# Mutating a minibinder against an actinomycete thioesterase superfamily protein

The target was a thioesterase superfamily protein from Actinomycetes. Its binding site combined an exposed beta strand with neighboring helices and loops, mixing hydrophobic and charged side chains.

Target sequence: MDAYGHVNNAVFVRYLEEARIDFLFRPDKDFKQGSVVTRHEIDYKRQLVHRHAPVDIELWVEEIRAASFKVAYEVKDPGQVYVRATTVIVPFDFQAQRPRRLTAEEREFLEEYRDTEDGPDDKKRRIGDEAVAA

Starting minibinder, 92 residues: MAIEEVLKKLEKLKKIKSKDEIVRNAVYIIRDYRNKLSKEDVKKILKLLKEIDEDVYKFFSKNIYKIMGSKRLRFQIYDGKIAEWFFPEDNR

Co-folded model of the target and the binder:
């Protein structure tokens, strides 16, 4: 908390990190083979006054490539967004000290949380919606 | 059978005293099988959760389909702490 009674910008970075770690290192599914963060982008849209009521963080996978993926976040209340952010993550082999490709299992896990509302990608058709409509 | 696995894992939660810990573990268990559970299976799950704790049951009765269907993880910030599907009992 900063001197003005607001959540400090550095504290938001820590919250995003904690959410990302919980996502990647879930009890039954984790990235034990390792990864590194190469980029954060954080937009501070609105100040959050320190309070005793909860505020939400949504986390999803925005992009998946052969040797990197991007996690997206929104810190928000109903009707307003405090922070939007993304993190680029590179699978990494710590013994070899070099980037590695995502495994099939890692890719499948990330795909479960991949979400794009109206992007130009192949999932724009929303295959599941068409199946339900039949 | 997926429902038998889920019920066995949820049964083990009866030994846990913290409602926050029960909710967190139950969320993980339910999500791991989300594509293999029928509406009848959900009724069985909710019945078992009610045996565990009434407040846990109330949480899942309102949220279980959201939990199963969401492509986005939801975490909450409360009192400087972050947790997935935060259960705020400790503040009352």
């Amino acid at each position: 908390m900063d001197a003005y009674g607001h959540v400090n910008n550095a504290v938001f970075v820590r919250y995003l990190e904690e959410a990302r770690i919980d996502f990647l290192f879930r009890p039954d599914k984790d990235f034990k083979q390792g990864s590194v963060v190469t980029r954060h982008e954080i937009d501070y849209k609105r100040q959050l006054v320190h309070r005793h009521a909860p505020v939400d963080i949504e986390l999803w996978v925005e992009e998946i490539r052969a040797a990197s993926f991007k996690v997206a976040y929104e810190v928000k209340d109903p009707g307003q967004v405090y922070v939007r952010a993304t993190t680029v993550i590179v699978p990494f082999d710590f013994q070899a000290q070099r980037p590695r490709r995502l495994t099939a299992e890692e890719r499948e896990f990330l795909e479960e949380y991949r979400d794009t509302e109206d992007g130009p990608d192949d999932k724009k058709r929303r295959i599941g919606d068409e199946a339900v409509a039949a | 059978m997926a429902i038998e696995e889920v019920l066995k894992k949820l049964e083990k939660l009866k030994k846990i005293k913290s409602k926050d810990e029960i909710v967190r573990n139950a969320v993980y268990i339910i999500r791991d099988y989300r594509n293999k559970l029928s509406k009848e299976d959900v009724k069985k799950i909710l019945k078992l959760l009610k045996e565990i704790d009434e407040d846990v049951y109330k949480f899942f009765s309102k949220n279980i389909y959201k939990i199963m269907g969401s492509k986005r993880l939801r975490f909450q910030i409360y009192d400087g702490k972050i947790a997935e599907w935060f259960f705020p009992e400790d503040n009352r």

Every structure here was predicted, and every binding outcome was computed from those models rather than measured. Each mutant was built on, and compared with, the best design so far, called the reference. All mutations were in the binder, and target residues are labelled as such.

## 1. R72->W / Y78->Q

Loop residue R72 formed salt bridges with target E58 and D115 and lay against target W60. Y78, on the first strand, covered target H52, A53 and P54. Predicted affinity decreased sharply, and the complex could not be modelled reliably. Lost charge pairing and lost aromatic packing were both plausible causes.

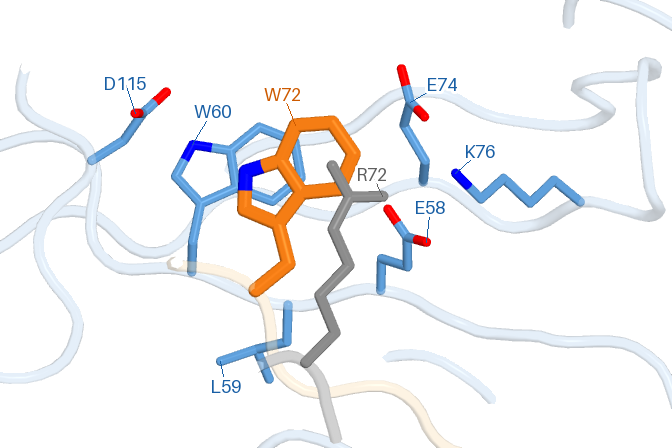
R72->W, with the old side chain gray, the new one orange, and target residues including E58, W60 and D115 blue. The close-ups each come from a single predicted structure, whose polar contacts are dashed; the text counts only contacts that most of the models share.

## 2. I77->P

On the first strand, I77 nestled against target Y15, V55 and I57, its backbone hydrogen-bonded to that of V55. Proline lowered predicted affinity and left the binding arrangement uncertain. Lacking an amide hydrogen, it probably disrupted the pairing between binder and target strands.

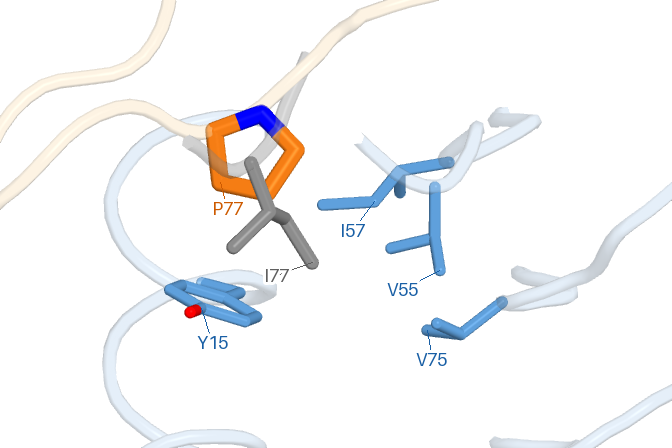
I77->P beside target Y15, V55 and I57.

## 3. F75->P

F75, on the same strand, paired with the backbone of target I57 while its ring met target A19, D22 and L59. Predicted affinity decreased. No dependable placement emerged, likely because proline both removed the ring and distorted the strand.

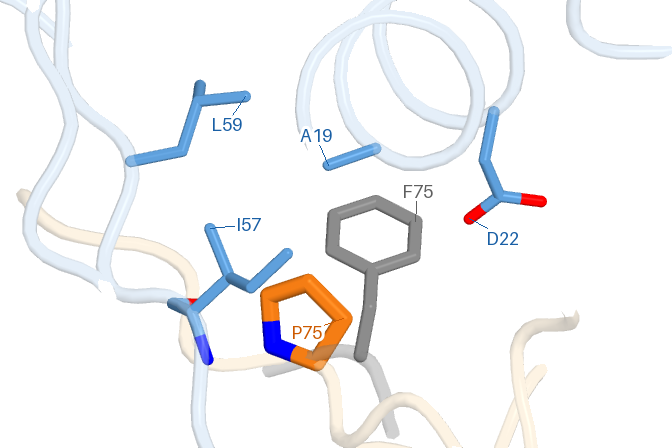
F75->P with target A19, D22, I57 and L59.

## 4. R31->K / I67->L

R31, in helix 2, sat near the similarly positive target R26, while I67, in helix 4, had no lasting target contact. Predicted affinity increased, and this mutant became the reference.

K31 rested against target Y113, and L67 stayed out of contact. Binder D32 gained a salt bridge to target R26 and binder K71 reached target Y113, although binder Y28 left target P27. Relief of charge repulsion may have helped, but neither mutation was tested alone.

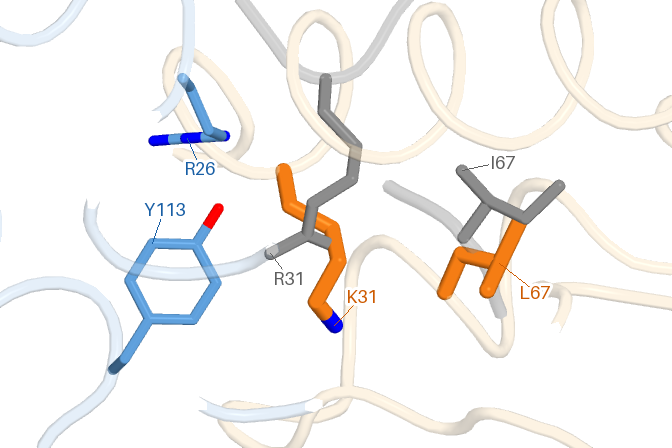
R31->K / I67->L, shown with target R26 and Y113.

## 5. Y78->E

The ring of Y78 lay across target H52, A53 and P54. With glutamate there, predicted affinity fell. E78 only grazed target H52, suggesting that this loop suited a broad ring better than a small charged group. New polar contacts with target E108 and E112 elsewhere did not compensate.

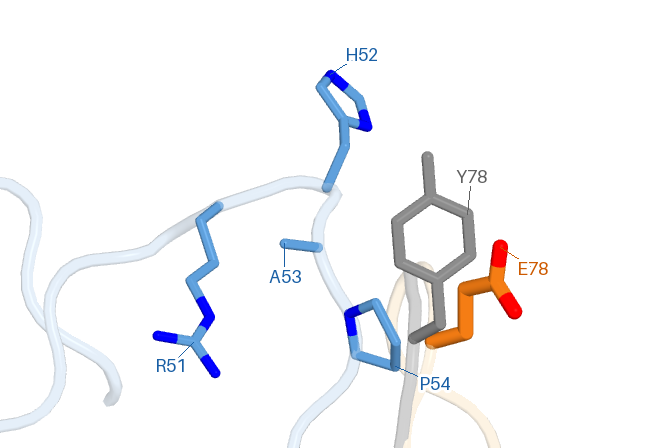
Y78->E against target H52, A53 and P54.

## 6. E84->L

Loop residue E84 had begun near target D22 and R26, but had no persistent partner in the current reference. The mutation increased predicted affinity and was carried forward. L84 just brushed target D22, and binder Q76 lost its hydrogen bond to target D56. With so little new packing, the benefit may have come from removing a negative charge near an acidic residue.

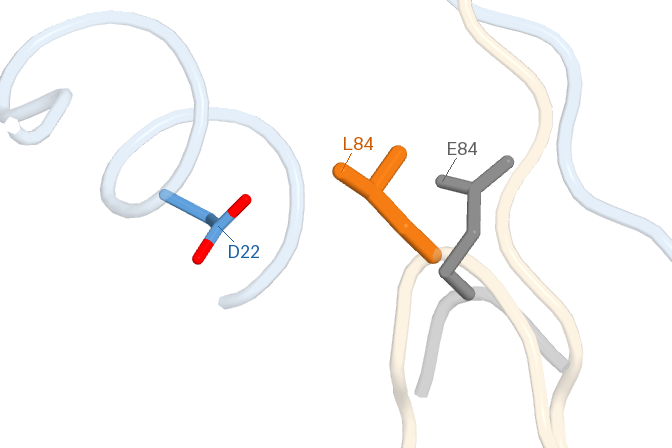
E84->L near target D22.

## 7. N35->K

N35, in the loop after helix 2, made glancing contact with target E112. Predicted affinity was essentially unchanged, so the reference stood. Lysine also only skimmed that glutamate, forming no salt bridge despite its opposite charge.

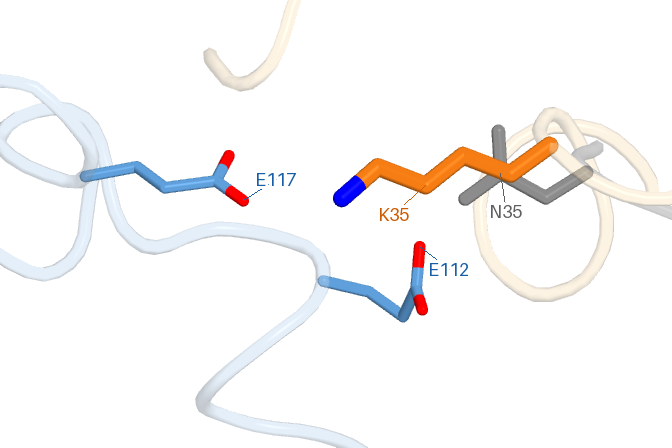
N35->K with target E112 and E117.

## 8. R24->N / F75->Y

R24, in helix 2, formed a salt bridge with target D22, touched target P27 and hydrogen-bonded to the backbone of target F25. F75 sat among target A19, D22 and L59. Together, the mutations decreased predicted affinity.

N24 scarcely reached target D22, whereas Y75 kept the old contacts and added hydrogen bonds to target D22 and the A19 backbone. Losing the arginine, burying a hydroxyl, or both could have been responsible.

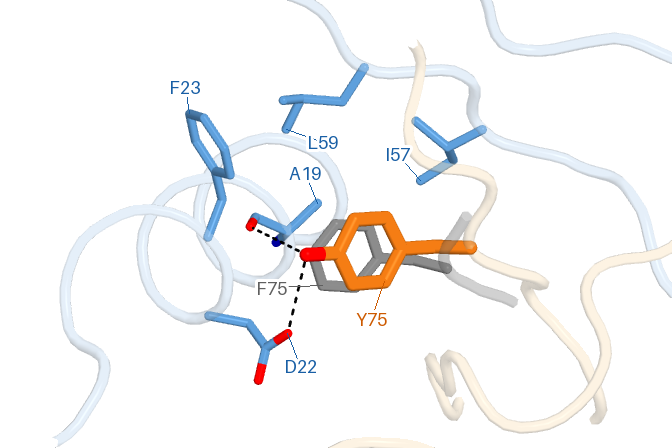
F75->Y among target A19, D22, F23 and L59.

## 9. K31->W

K31 leaned on target Y113 from helix 2. A large decrease in predicted affinity followed. Tryptophan still met that tyrosine, but binder Y28 lost its packing against target F23, so the bulky ring may have disturbed how the helix sat.

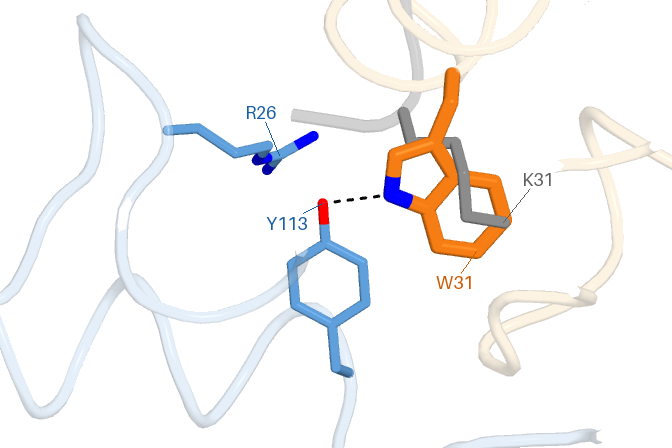
K31->W beside target R26 and Y113.

## 10. N25->M

N25, also in helix 2, lightly touched target P27. Predicted affinity held about level, and the mutation was not kept. Methionine found no stable partner, consistent with a peripheral position.

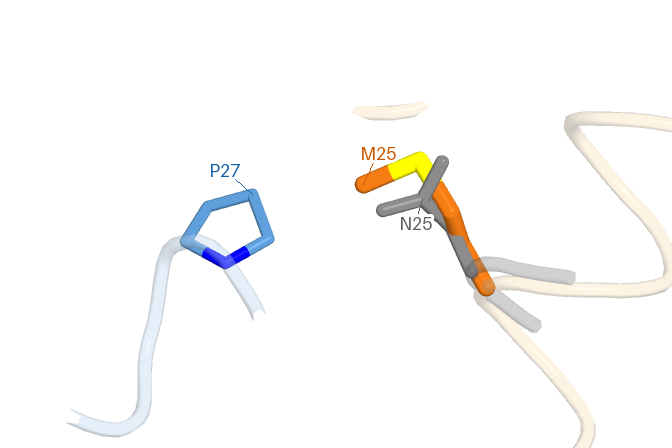
N25->M near target P27.

## 11. N35->Y

Loop residue N35 was still just within reach of target E112. Tyrosine decreased predicted affinity. It made no lasting contact, and binder Y28 lost a hydrogen bond to the backbone of target D22, hinting at an indirect effect.

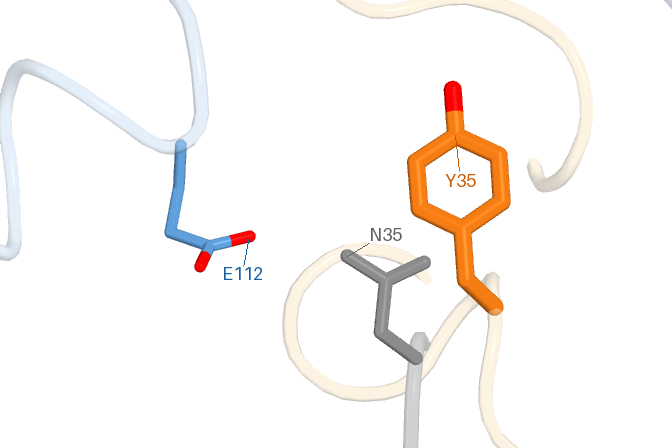
N35->Y with target E112.

## 12. R74->K

From the first strand, R74 formed salt bridges with target D56 and E58, close to the positive target K76. There was no appreciable change in predicted affinity, and arginine stayed. Lysine kept target D56, gave up target E58 and avoided the nearby positive charge, effects that may have cancelled out.

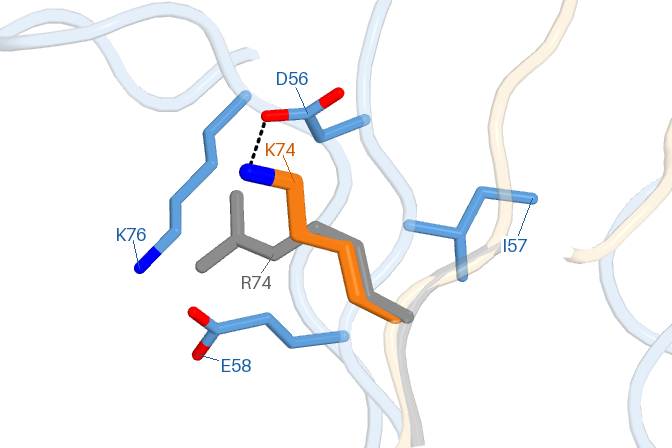
R74->K alongside target D56, E58 and K76.

## 13. F75->V

The F75 ring occupied the space between target A19, D22 and L59. Predicted affinity dropped with valine. Backbone pairing to target I57 survived, but the side-chain packing disappeared, and binder I82 lost contact with target A19. Strand pairing alone apparently could not replace the ring.

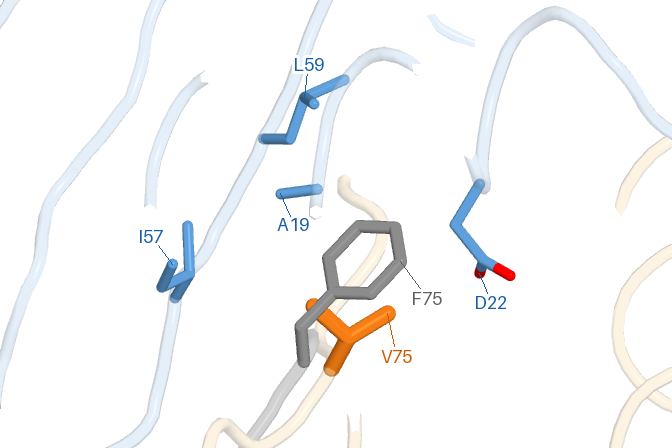
F75->V with target A19, D22, I57 and L59.

## 14. D32->H

D32, in helix 2, had a salt bridge to target R26 and a hydrogen bond to target Y113. Predicted affinity rose, making this mutant the reference. H32 lay against target E112 and hydrogen-bonded to it, while binder R34 lost its salt bridge to the same residue. A largely neutral ring that can donate a hydrogen bond probably suited this acidic neighbor better than aspartate did.

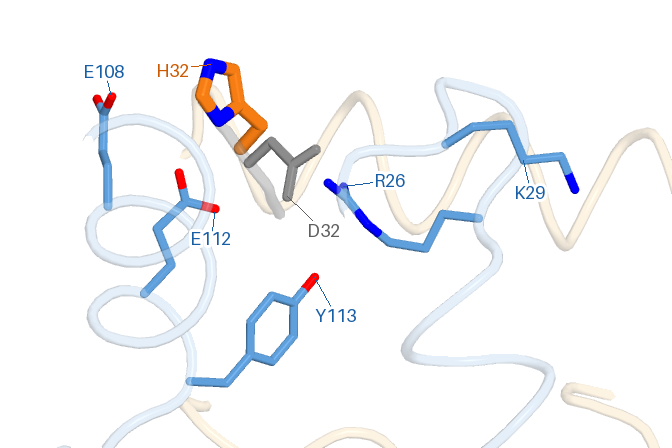
D32->H near target R26, E112 and Y113.

## 15. N35->K

With H32 in place, N35 no longer had a consistent target contact. This time lysine decreased predicted affinity. It found no partner either, and binder Q76 regained its hydrogen bond to target D56, so the contacts did not explain the loss. A mutation's effect can depend on the surrounding sequence.

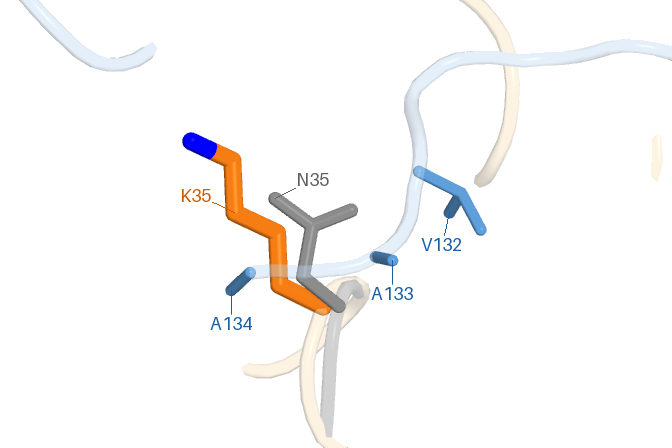
N35->K, with the old binder overlaid on the new pose and target V132, A133 and A134 drawn.

## 16. L73->F

L73, on the first strand, tucked against target F23 and Y113 and paired with the backbone of target L59. Predicted affinity fell steeply. F73 retained the backbone pairing and target Y113 but lost target F23, while binder Y28 lost its hydrogen bond to target D22. The rigid ring likely fitted poorly where leucine had sat.

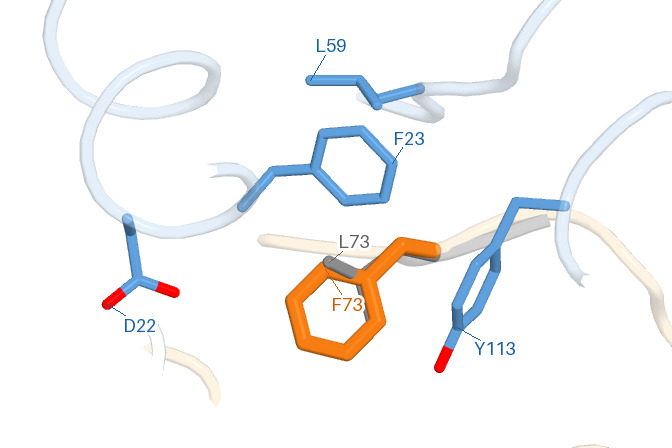
L73->F among target D22, F23, L59 and Y113.

## 17. F87->P

F87, in the loop near the C terminus, made no sustained contact with the target. Proline increased predicted affinity and joined the reference. It made no contact either, and binder N25 lost its packing on target P27. Proline may have stiffened the loop, but the contacts offered no explanation.

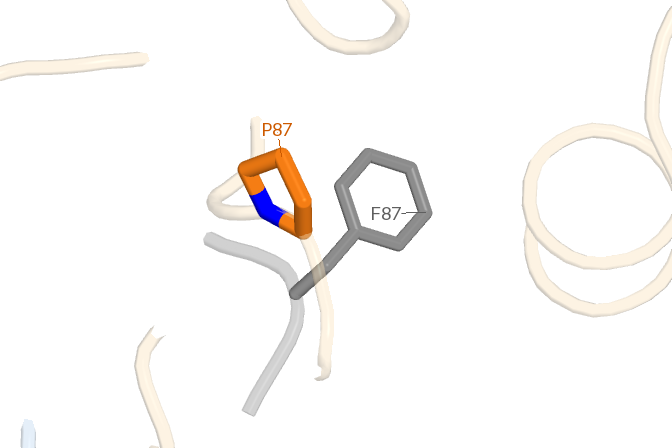
F87->P, with the old binder overlaid on the new pose and no target residue close enough to draw.

## 18. Y28->T

Y28 extended from helix 2 to target F23, R26 and Y113 and hydrogen-bonded to target D22. The decrease in predicted affinity was large. Threonine only brushed target R26, the binder shifted, and its H32 separated from target E112. The tyrosine had probably anchored the helix.

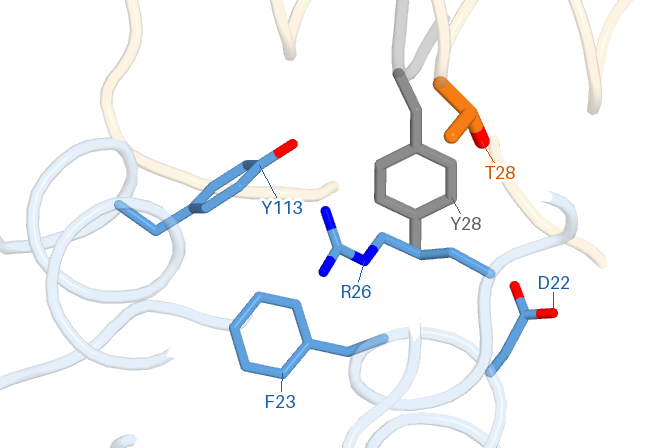
Y28->T with target D22, F23, R26 and Y113.

## 19. G69->A

G69, in helix 4, had a faint contact with target G128. Adding a methyl group greatly decreased predicted affinity. A69 had no steady partner, binder Y28 lost target F23, and binder Y78 lost target A53. Glycine allows backbone angles and tight packing that alanine resists, which may have helped position the nearby strand.

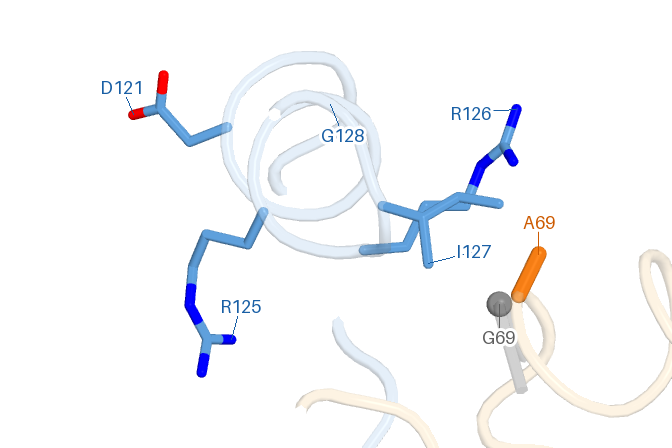
G69->A near target R125, R126, I127 and G128.

## What the predictions favor at this site

The best design was mutant 17, carrying R31->K / D32->H / I67->L / E84->L / F87->P. Its predicted affinity was far higher than the starting design's, and its interface was modelled with confidence.

Final sequence: MAIEEVLKKLEKLKKIKSKDEIVRNAVYIIKHYRNKLSKEDVKKILKLLKEIDEDVYKFFSKNIYKLMGSKRLRFQIYDGKIALWFPPEDNR

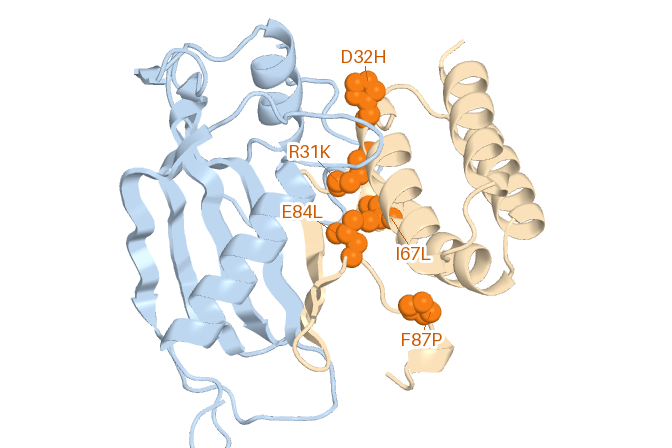
The final complex, with the target pale blue, the binder pale orange and side chains that differ from the start as orange spheres.

The predictions favored a binder strand whose positions 73, 75 and 77 paired with the backbones of target L59, I57 and V55. Leucine, phenylalanine and isoleucine, respectively, supplied the hydrophobic packing, with an aromatic ring at 78 covering the target's H52 to P54 loop. Positive side chains at 72 and 74 complemented the acidic surface around target D56 and E58, and either arginine or lysine served at 74. Binder I82 added packing against target E18 and A19.

On helix 2, the preferred arrangement had tyrosine at 28 against target F23 and Y113, lysine at 31 against target Y113, and histidine at 32 facing target E112, while binder R24 paired with target D22. At the margins, the models preferred leucine to glutamate at 84 and proline to phenylalanine at 87.

The predictions argued against proline in the pairing strand, larger rings at 31, 35 or 73, smaller side chains at 28, 75 or 78, and alanine in place of G69. They favored keeping the strand and its closely fitted hydrophobic residues intact while adjusting the charges around them.